Researcher: The target is a DUF2493 domain-containing protein from Pseudomonadota.

Target sequence: MRVLVYGGRDFTRTTTAYRALDALHKKIGIDVVIEGDARGADRIAGFWARKNQIENRKFPIKQIEWNLYGAAAGPIRNQKMLDEGKPEYAVEFPGGRGTADMATRLEKAGIEIYRPLGDA

Starting minibinder: SRRAERRAARRLARQLGVEDEVEIEFFVDELTDDSPGDDWDDPPPDSPAGRAKRERFRADVIRHFREHFGQ

Every structure and binding effect we discuss is a computational prediction, and none is a measurement.

What does F to Y at position 57 of the binder do?

Modeller: The predicted effect is negative. In the binder's third helix, F57 rests against the target's D10, T12 and R39, and tyrosine keeps those neighbours. Its hydroxyl gains no hydrogen bond, so it may be awkward to accommodate. Elsewhere, binder V22 loses contact with target F47. The starting design remains the baseline.

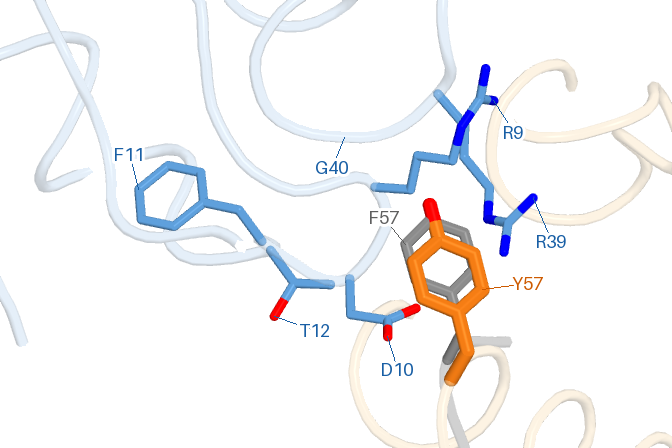
F to Y at position 57 near target D10, T12 and R39, with the old side chain gray, the new one orange and target residues blue. These views use one predicted model apiece and draw its polar contacts as dashes; only those that persist from model to model count as bonds in the text.

Researcher: What about E to F at position 30?

Modeller: That design is predicted to bind worse. E30, in the second helix, touches target R39, forms a salt bridge with R43 and hydrogen-bonds to the backbone of G40. Phenylalanine can make neither polar interaction, which may be the problem, though its own placement is uncertain.

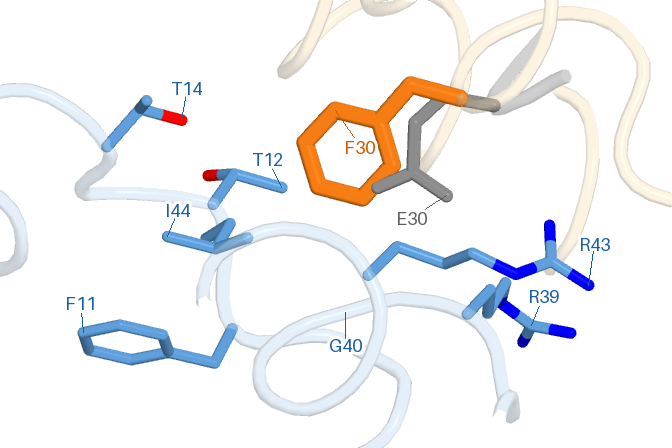
E to F at position 30, with target R39, G40 and R43.

Researcher: And D to Y at position 60?

Modeller: It is expected to reduce affinity greatly. D60, in the third helix, lies against target T12. A large ring may not fit where the short aspartate sits, but the model cannot place the mutant reliably.

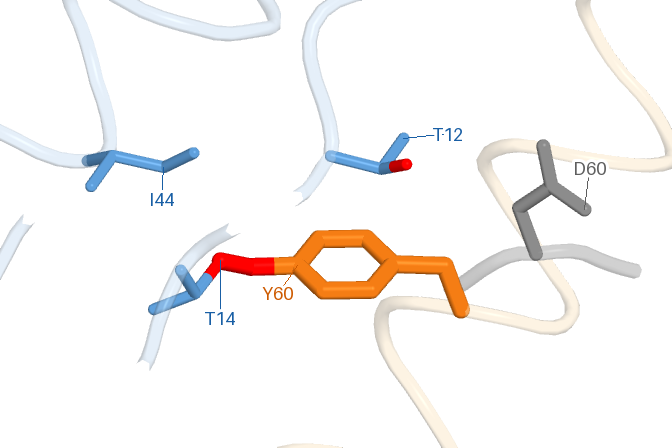
D to Y at position 60, with target T12, T14 and I44.

Researcher: How does V to L at position 22 fare?

Modeller: Predicted binding is about the same. From the second helix, valine contacts target F47 and R50, and the longer leucine also reaches K51. The extra reach brings no clear benefit, so valine stays.

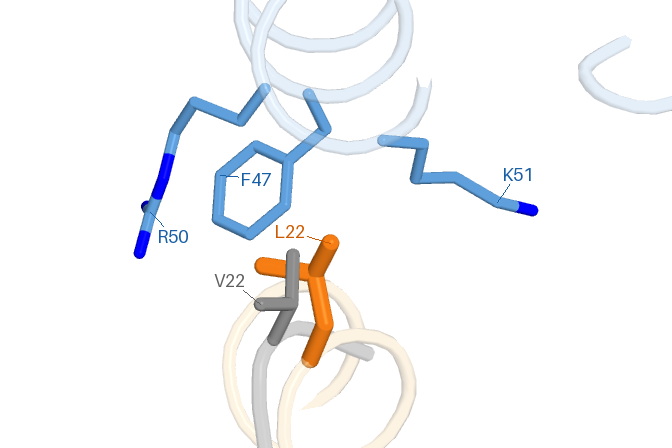
V to L at position 22, with target F47, R50 and K51.

Researcher: What happens with F to R at position 57?

Modeller: The predicted effect is roughly neutral. Arginine gives up the contact with target T12 but forms a salt bridge with D10 and a hydrogen bond to the R9 backbone. It also brings positive charge close to target R39. Elsewhere, binder D38 gains hydrogen bonds to target G96, R97 and T99, while binder E25 loses its salt bridge with target R50. The gains and costs may cancel, and F57 stays.

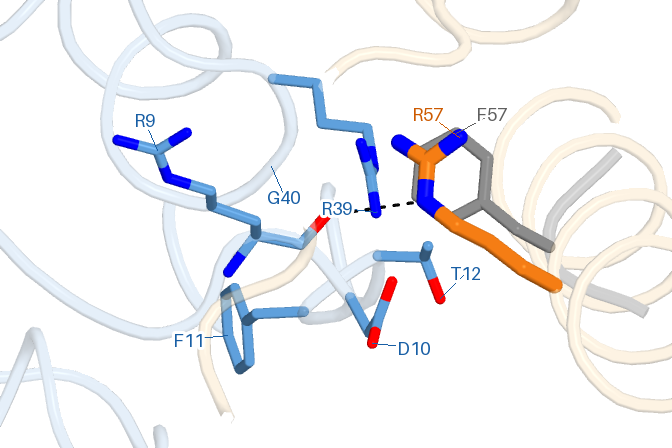
F to R at position 57, with target R9, D10, T12 and R39.

Researcher: What about F to A at position 26?

Modeller: This mutation is predicted to impair binding. F26 extends from the second helix onto target R43, I44 and F47. Alanine's methyl group probably leaves that largely nonpolar patch uncovered, although the resulting structure is too uncertain to confirm it.

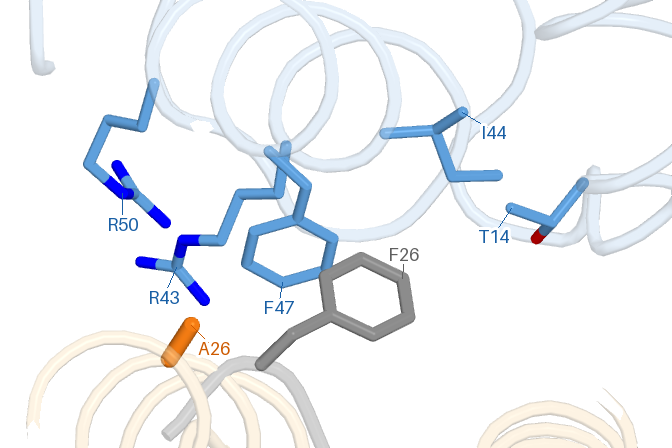
F to A at position 26, with target R43, I44 and F47.

Researcher: And V to A at position 61?

Modeller: The design is predicted to bind far worse. V61, in the third helix, only grazes target T12, and the mutant has no dependable modelled arrangement. So slight a contact doesn't explain the loss. Valine might also help support the binder's own fold.

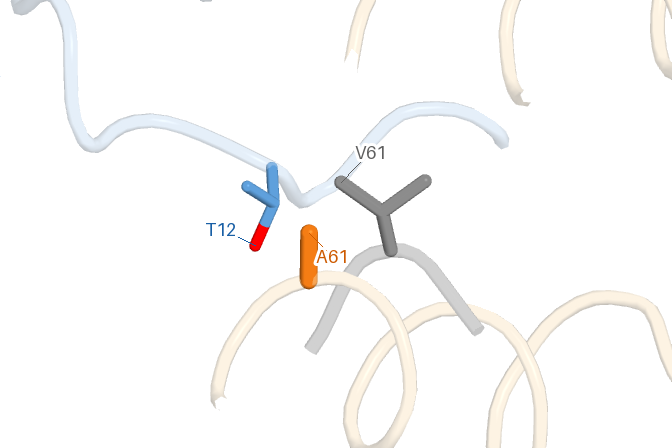
V to A at position 61, with target T12.

Researcher: What does F to I at position 26 give?

Modeller: A strongly negative predicted effect. Isoleucine is hydrophobic, like the ring it replaces against target R43, I44 and F47, but it branches right next to the backbone. That shape may suit the helix or the patch poorly. Its contacts cannot be assigned with confidence, and the starting design is still the baseline.

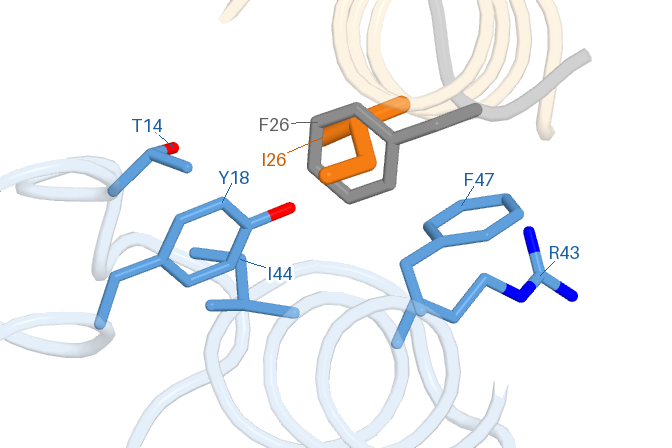
F to I at position 26, with target R43, I44 and F47.

Researcher: How about E to Q at position 30?

Modeller: It is expected to enhance affinity greatly, and this design becomes the baseline. Glutamine keeps the hydrogen bond to the target's G40 backbone and still lies against R43, while giving up the salt bridge and the R39 contact. Nearby, binder D29 trades its packing against target R43 for a hydrogen bond from its own backbone and reaches F47. Binder D33 gains a salt bridge with target R9, and binder D42 no longer sits near the similarly charged target D10.

I infer that hydrogen bonding matters more than charge here. An amide can donate a hydrogen bond as well as accept one, and it is less costly to bury than a carboxylate.

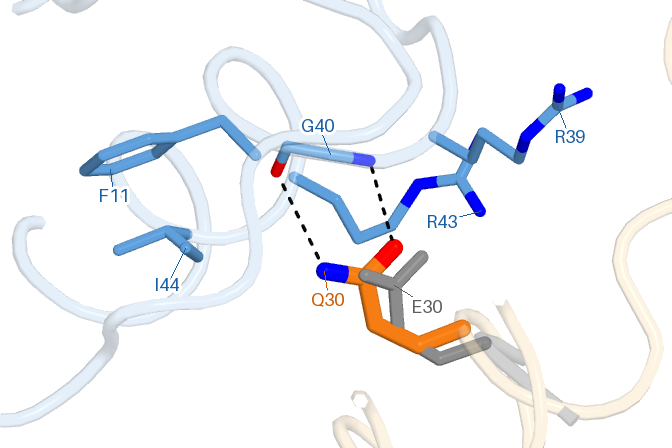
E to Q at position 30, with target R39, G40 and R43.

Researcher: With Q30 in place, what does F to L at position 57 do?

Modeller: Binding is predicted to be much worse. Phenylalanine spans target D10, T12 and R39, whereas leucine touches only D10. Binder D42 is again close to that aspartate, binder V22 and E25 lose target R50, and E25 also loses F47. Leucine seems too short to cover the site, though the tyrosine result suggests that reach alone is not enough.

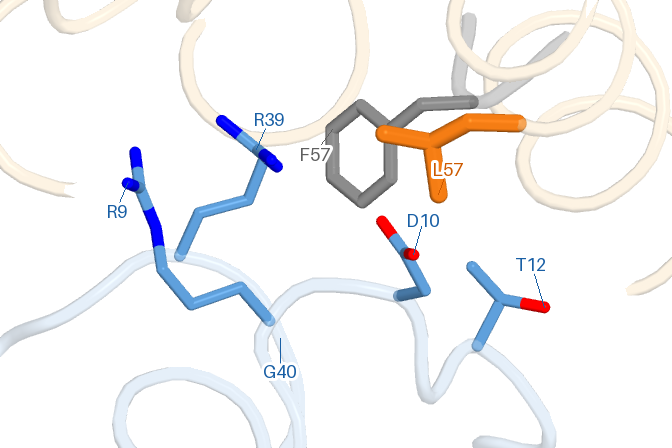
F to L at position 57, with target D10, T12 and R39.

Researcher: And D to G at position 60?

Modeller: The predicted effect is negative. Without a side chain, the position keeps only a faint contact with target T12, and binder H64 loses its hydrogen bond to the T12 backbone. New packing elsewhere, including binder W40 against target D101, does not make up for it. Glycine may also loosen the helix. Given the tyrosine result, a modest side chain seems to suit this spot.

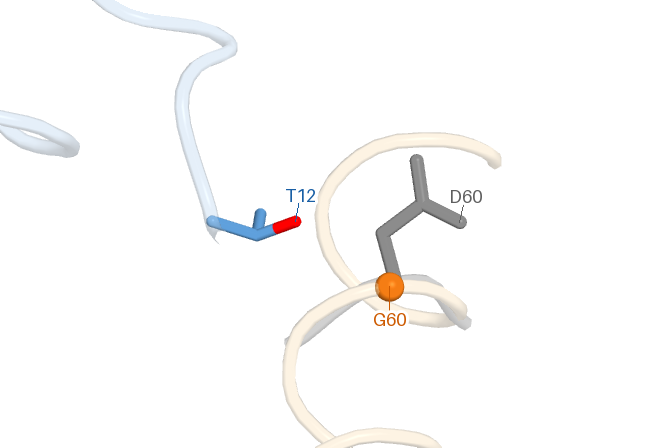
D to G at position 60, with target T12.

Researcher: What about E to D at position 23?

Modeller: Predicted affinity hardly changes. Either acid can form the salt bridge from the second helix to target K51, which may be why the shorter one is tolerated. Elsewhere, binder F57 gains contact with target R9 and G40, and binder D42 pairs with R9, while binder H64 loses target T12. The baseline keeps E23.

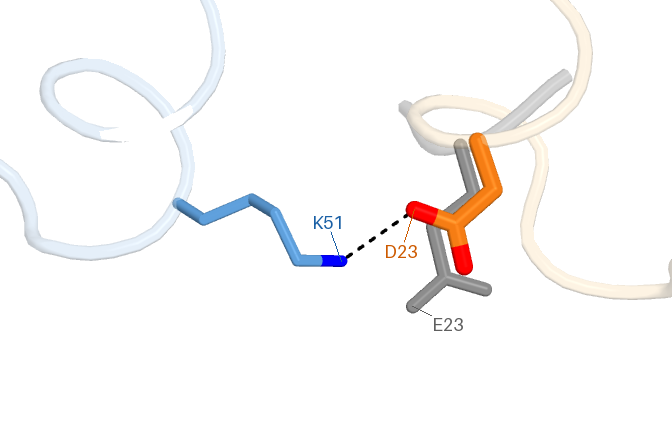
E to D at position 23, with target K51.

Researcher: How does F to L at position 26 fare?

Modeller: It is predicted to improve binding by a large margin, so L26 joins Q30 in the baseline. Phenylalanine touches target T14, R43, I44 and F47 in the previous baseline, and leucine keeps only R43 and F47. Around it, binder E23 gains a hydrogen bond to target Y18, binder D29 settles against R43, and binder W40 meets D101. The salt bridges from binder E25 to target R50 and from binder D33 to target R39 are lost, as is binder H64's bond to the target T12 backbone.

Leucine's own contacts don't explain the gain. It may let the helix seat better, since it is less bulky than phenylalanine, larger than alanine and branched farther out than isoleucine. Those last two replacements come with E30, however, so the comparison is imperfect.

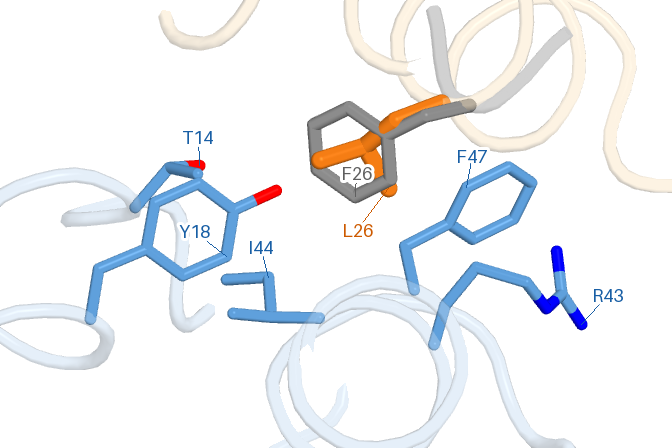
F to L at position 26, with target T14, R43, I44 and F47.

Researcher: What does W to F at position 40 do on that baseline?

Modeller: It leaves predicted binding about level. From the binder's long loop, W40 touches target A71, P75, R97 and D101. The smaller ring keeps P75 and R97, which suggests that these are the more useful contacts. Tryptophan stays.

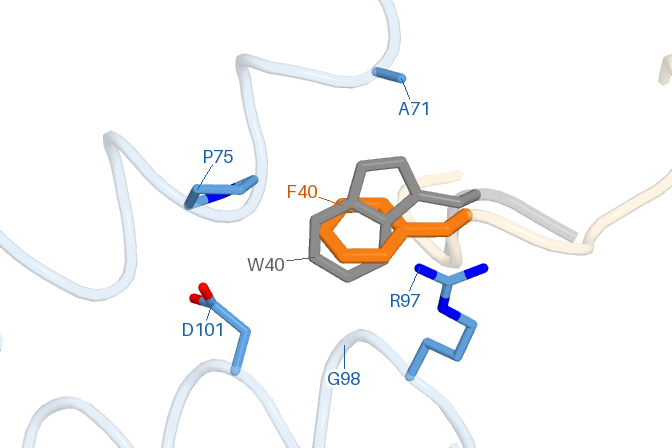
W to F at position 40, with target A71, P75, R97 and D101.

Researcher: And D to S at position 29?

Modeller: No clear change in affinity is expected. In the second helix, both residues lie against target R43 and F47 and hydrogen-bond to R43 through their own backbone. Serine adds a side-chain hydrogen bond to R43, and binder F69 gains contact with target Y18. Negative charge appears dispensable here, but the mutation is not carried forward.

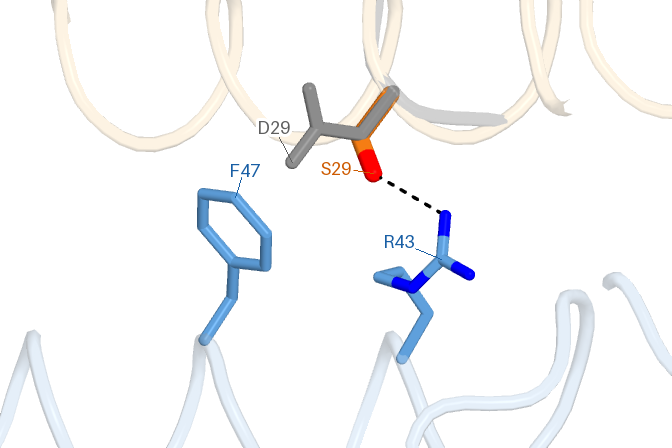
D to S at position 29, with target R43 and F47.

Researcher: What about D to E at position 29?

Modeller: Again, the predicted effect is about neutral. Glutamate keeps the same contacts with target R43 and F47, although binder D38 loses its salt bridge with target R9. Any of these side chains leaves the backbone hydrogen bond available, which may account for the tolerance. D29 stays.

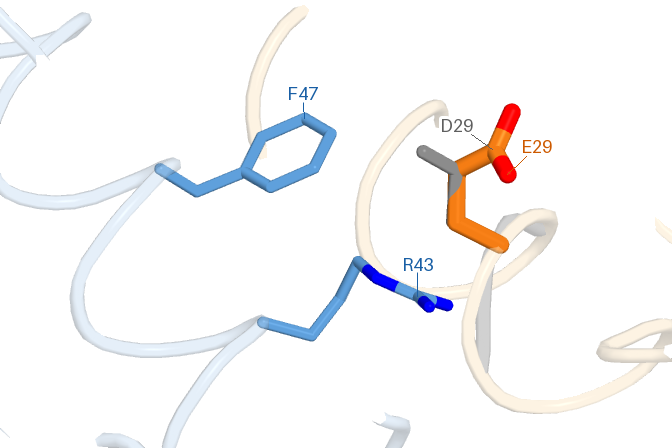
D to E at position 29, with target R43 and F47.

Researcher: And D to E at position 33?

Modeller: That design is predicted to bind worse. D33, in the loop, lies against target R39 and forms salt bridges with both R9 and R43. Glutamate keeps R9 and R39 but loses R43. Binder D29 also loses its backbone bond to R43, and binder P36 loses contact with target I61. The extra methylene probably moves the charge out of position between the arginines, so aspartate stays.

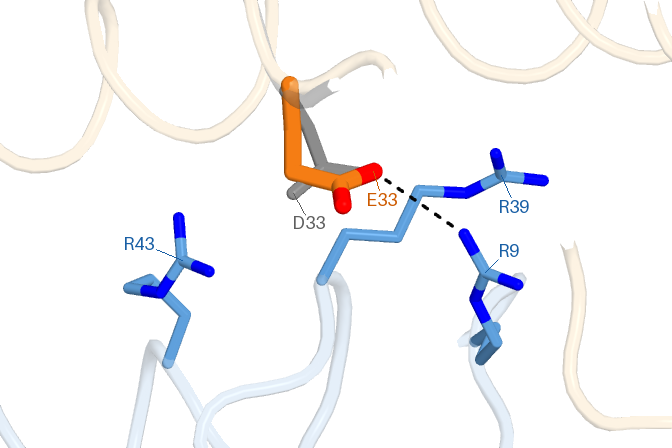
D to E at position 33, with target R9, R39 and R43.

Researcher: What happens with E to K at position 25?

Modeller: Binding is predicted to be much the same. Both side chains lie against target F47 from the second helix, and lysine puts a positive charge near target R50. The baseline already lacks the salt bridge from E25 to R50, which may be why reversing the charge matters so little. E25 stays.

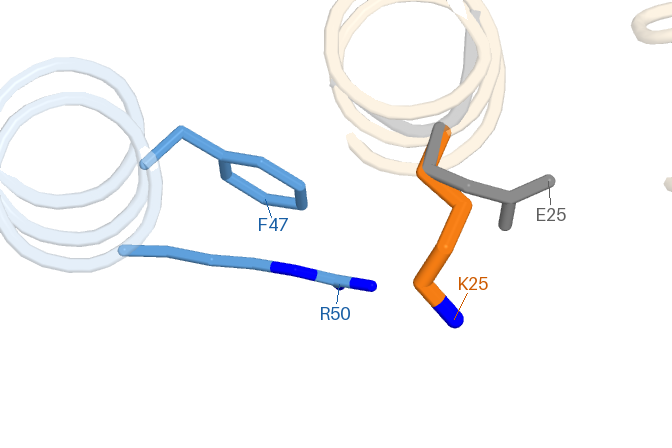
E to K at position 25, with target F47 and R50.

Researcher: Which design is best overall?

Modeller: The one with E to Q at position 30 and F to L at position 26. It is predicted to bind far better than the starting design, and its interface is modelled with confidence.

Final sequence: SRRAERRAARRLARQLGVEDEVEIELFVDQLTDDSPGDDWDDPPPDSPAGRAKRERFRADVIRHFREHFGQ

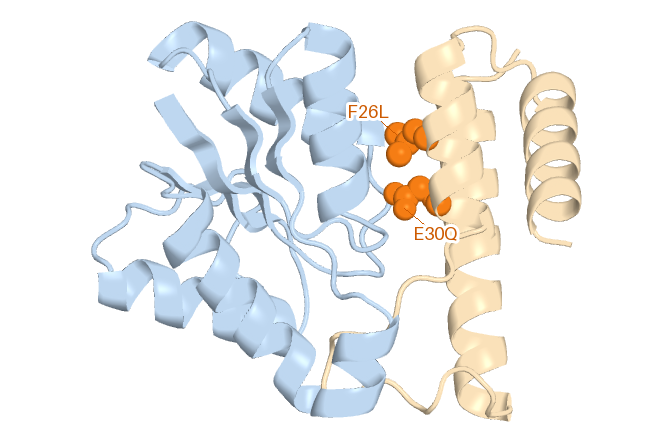
The final complex, with the target pale blue, the binder pale orange and the mutated side chains at positions 26 and 30 as orange spheres.

Researcher: What does this target want from a binder?

Modeller: In the binder's second helix, the predictions favor leucine at 26 against target R43 and F47, and a neutral amide at 30 that hydrogen-bonds to the target's G40 backbone. In the loop, they favor the short aspartate at 33, between target R9 and R43. A ring at 40 lies over target P75 and R97, and either tryptophan or phenylalanine serves.

In the third helix, they favor phenylalanine at 57 across target D10, T12 and R39, with arginine comparable in the starting design. Aspartate at 60 and valine at 61 are preferred beside target T12. Positions 22, 23, 25 and 29 tolerate the replacements tried, though both residues at 23 are acids that pair with target K51.

The predictions argue against alanine or isoleucine at 26, phenylalanine at 30, glutamate at 33, tyrosine or leucine at 57, tyrosine or glycine at 60, and alanine at 61. Although this face of the target is rich in arginine, they favor well-placed charge and well-fitted side chains over simply having more acid or more bulk.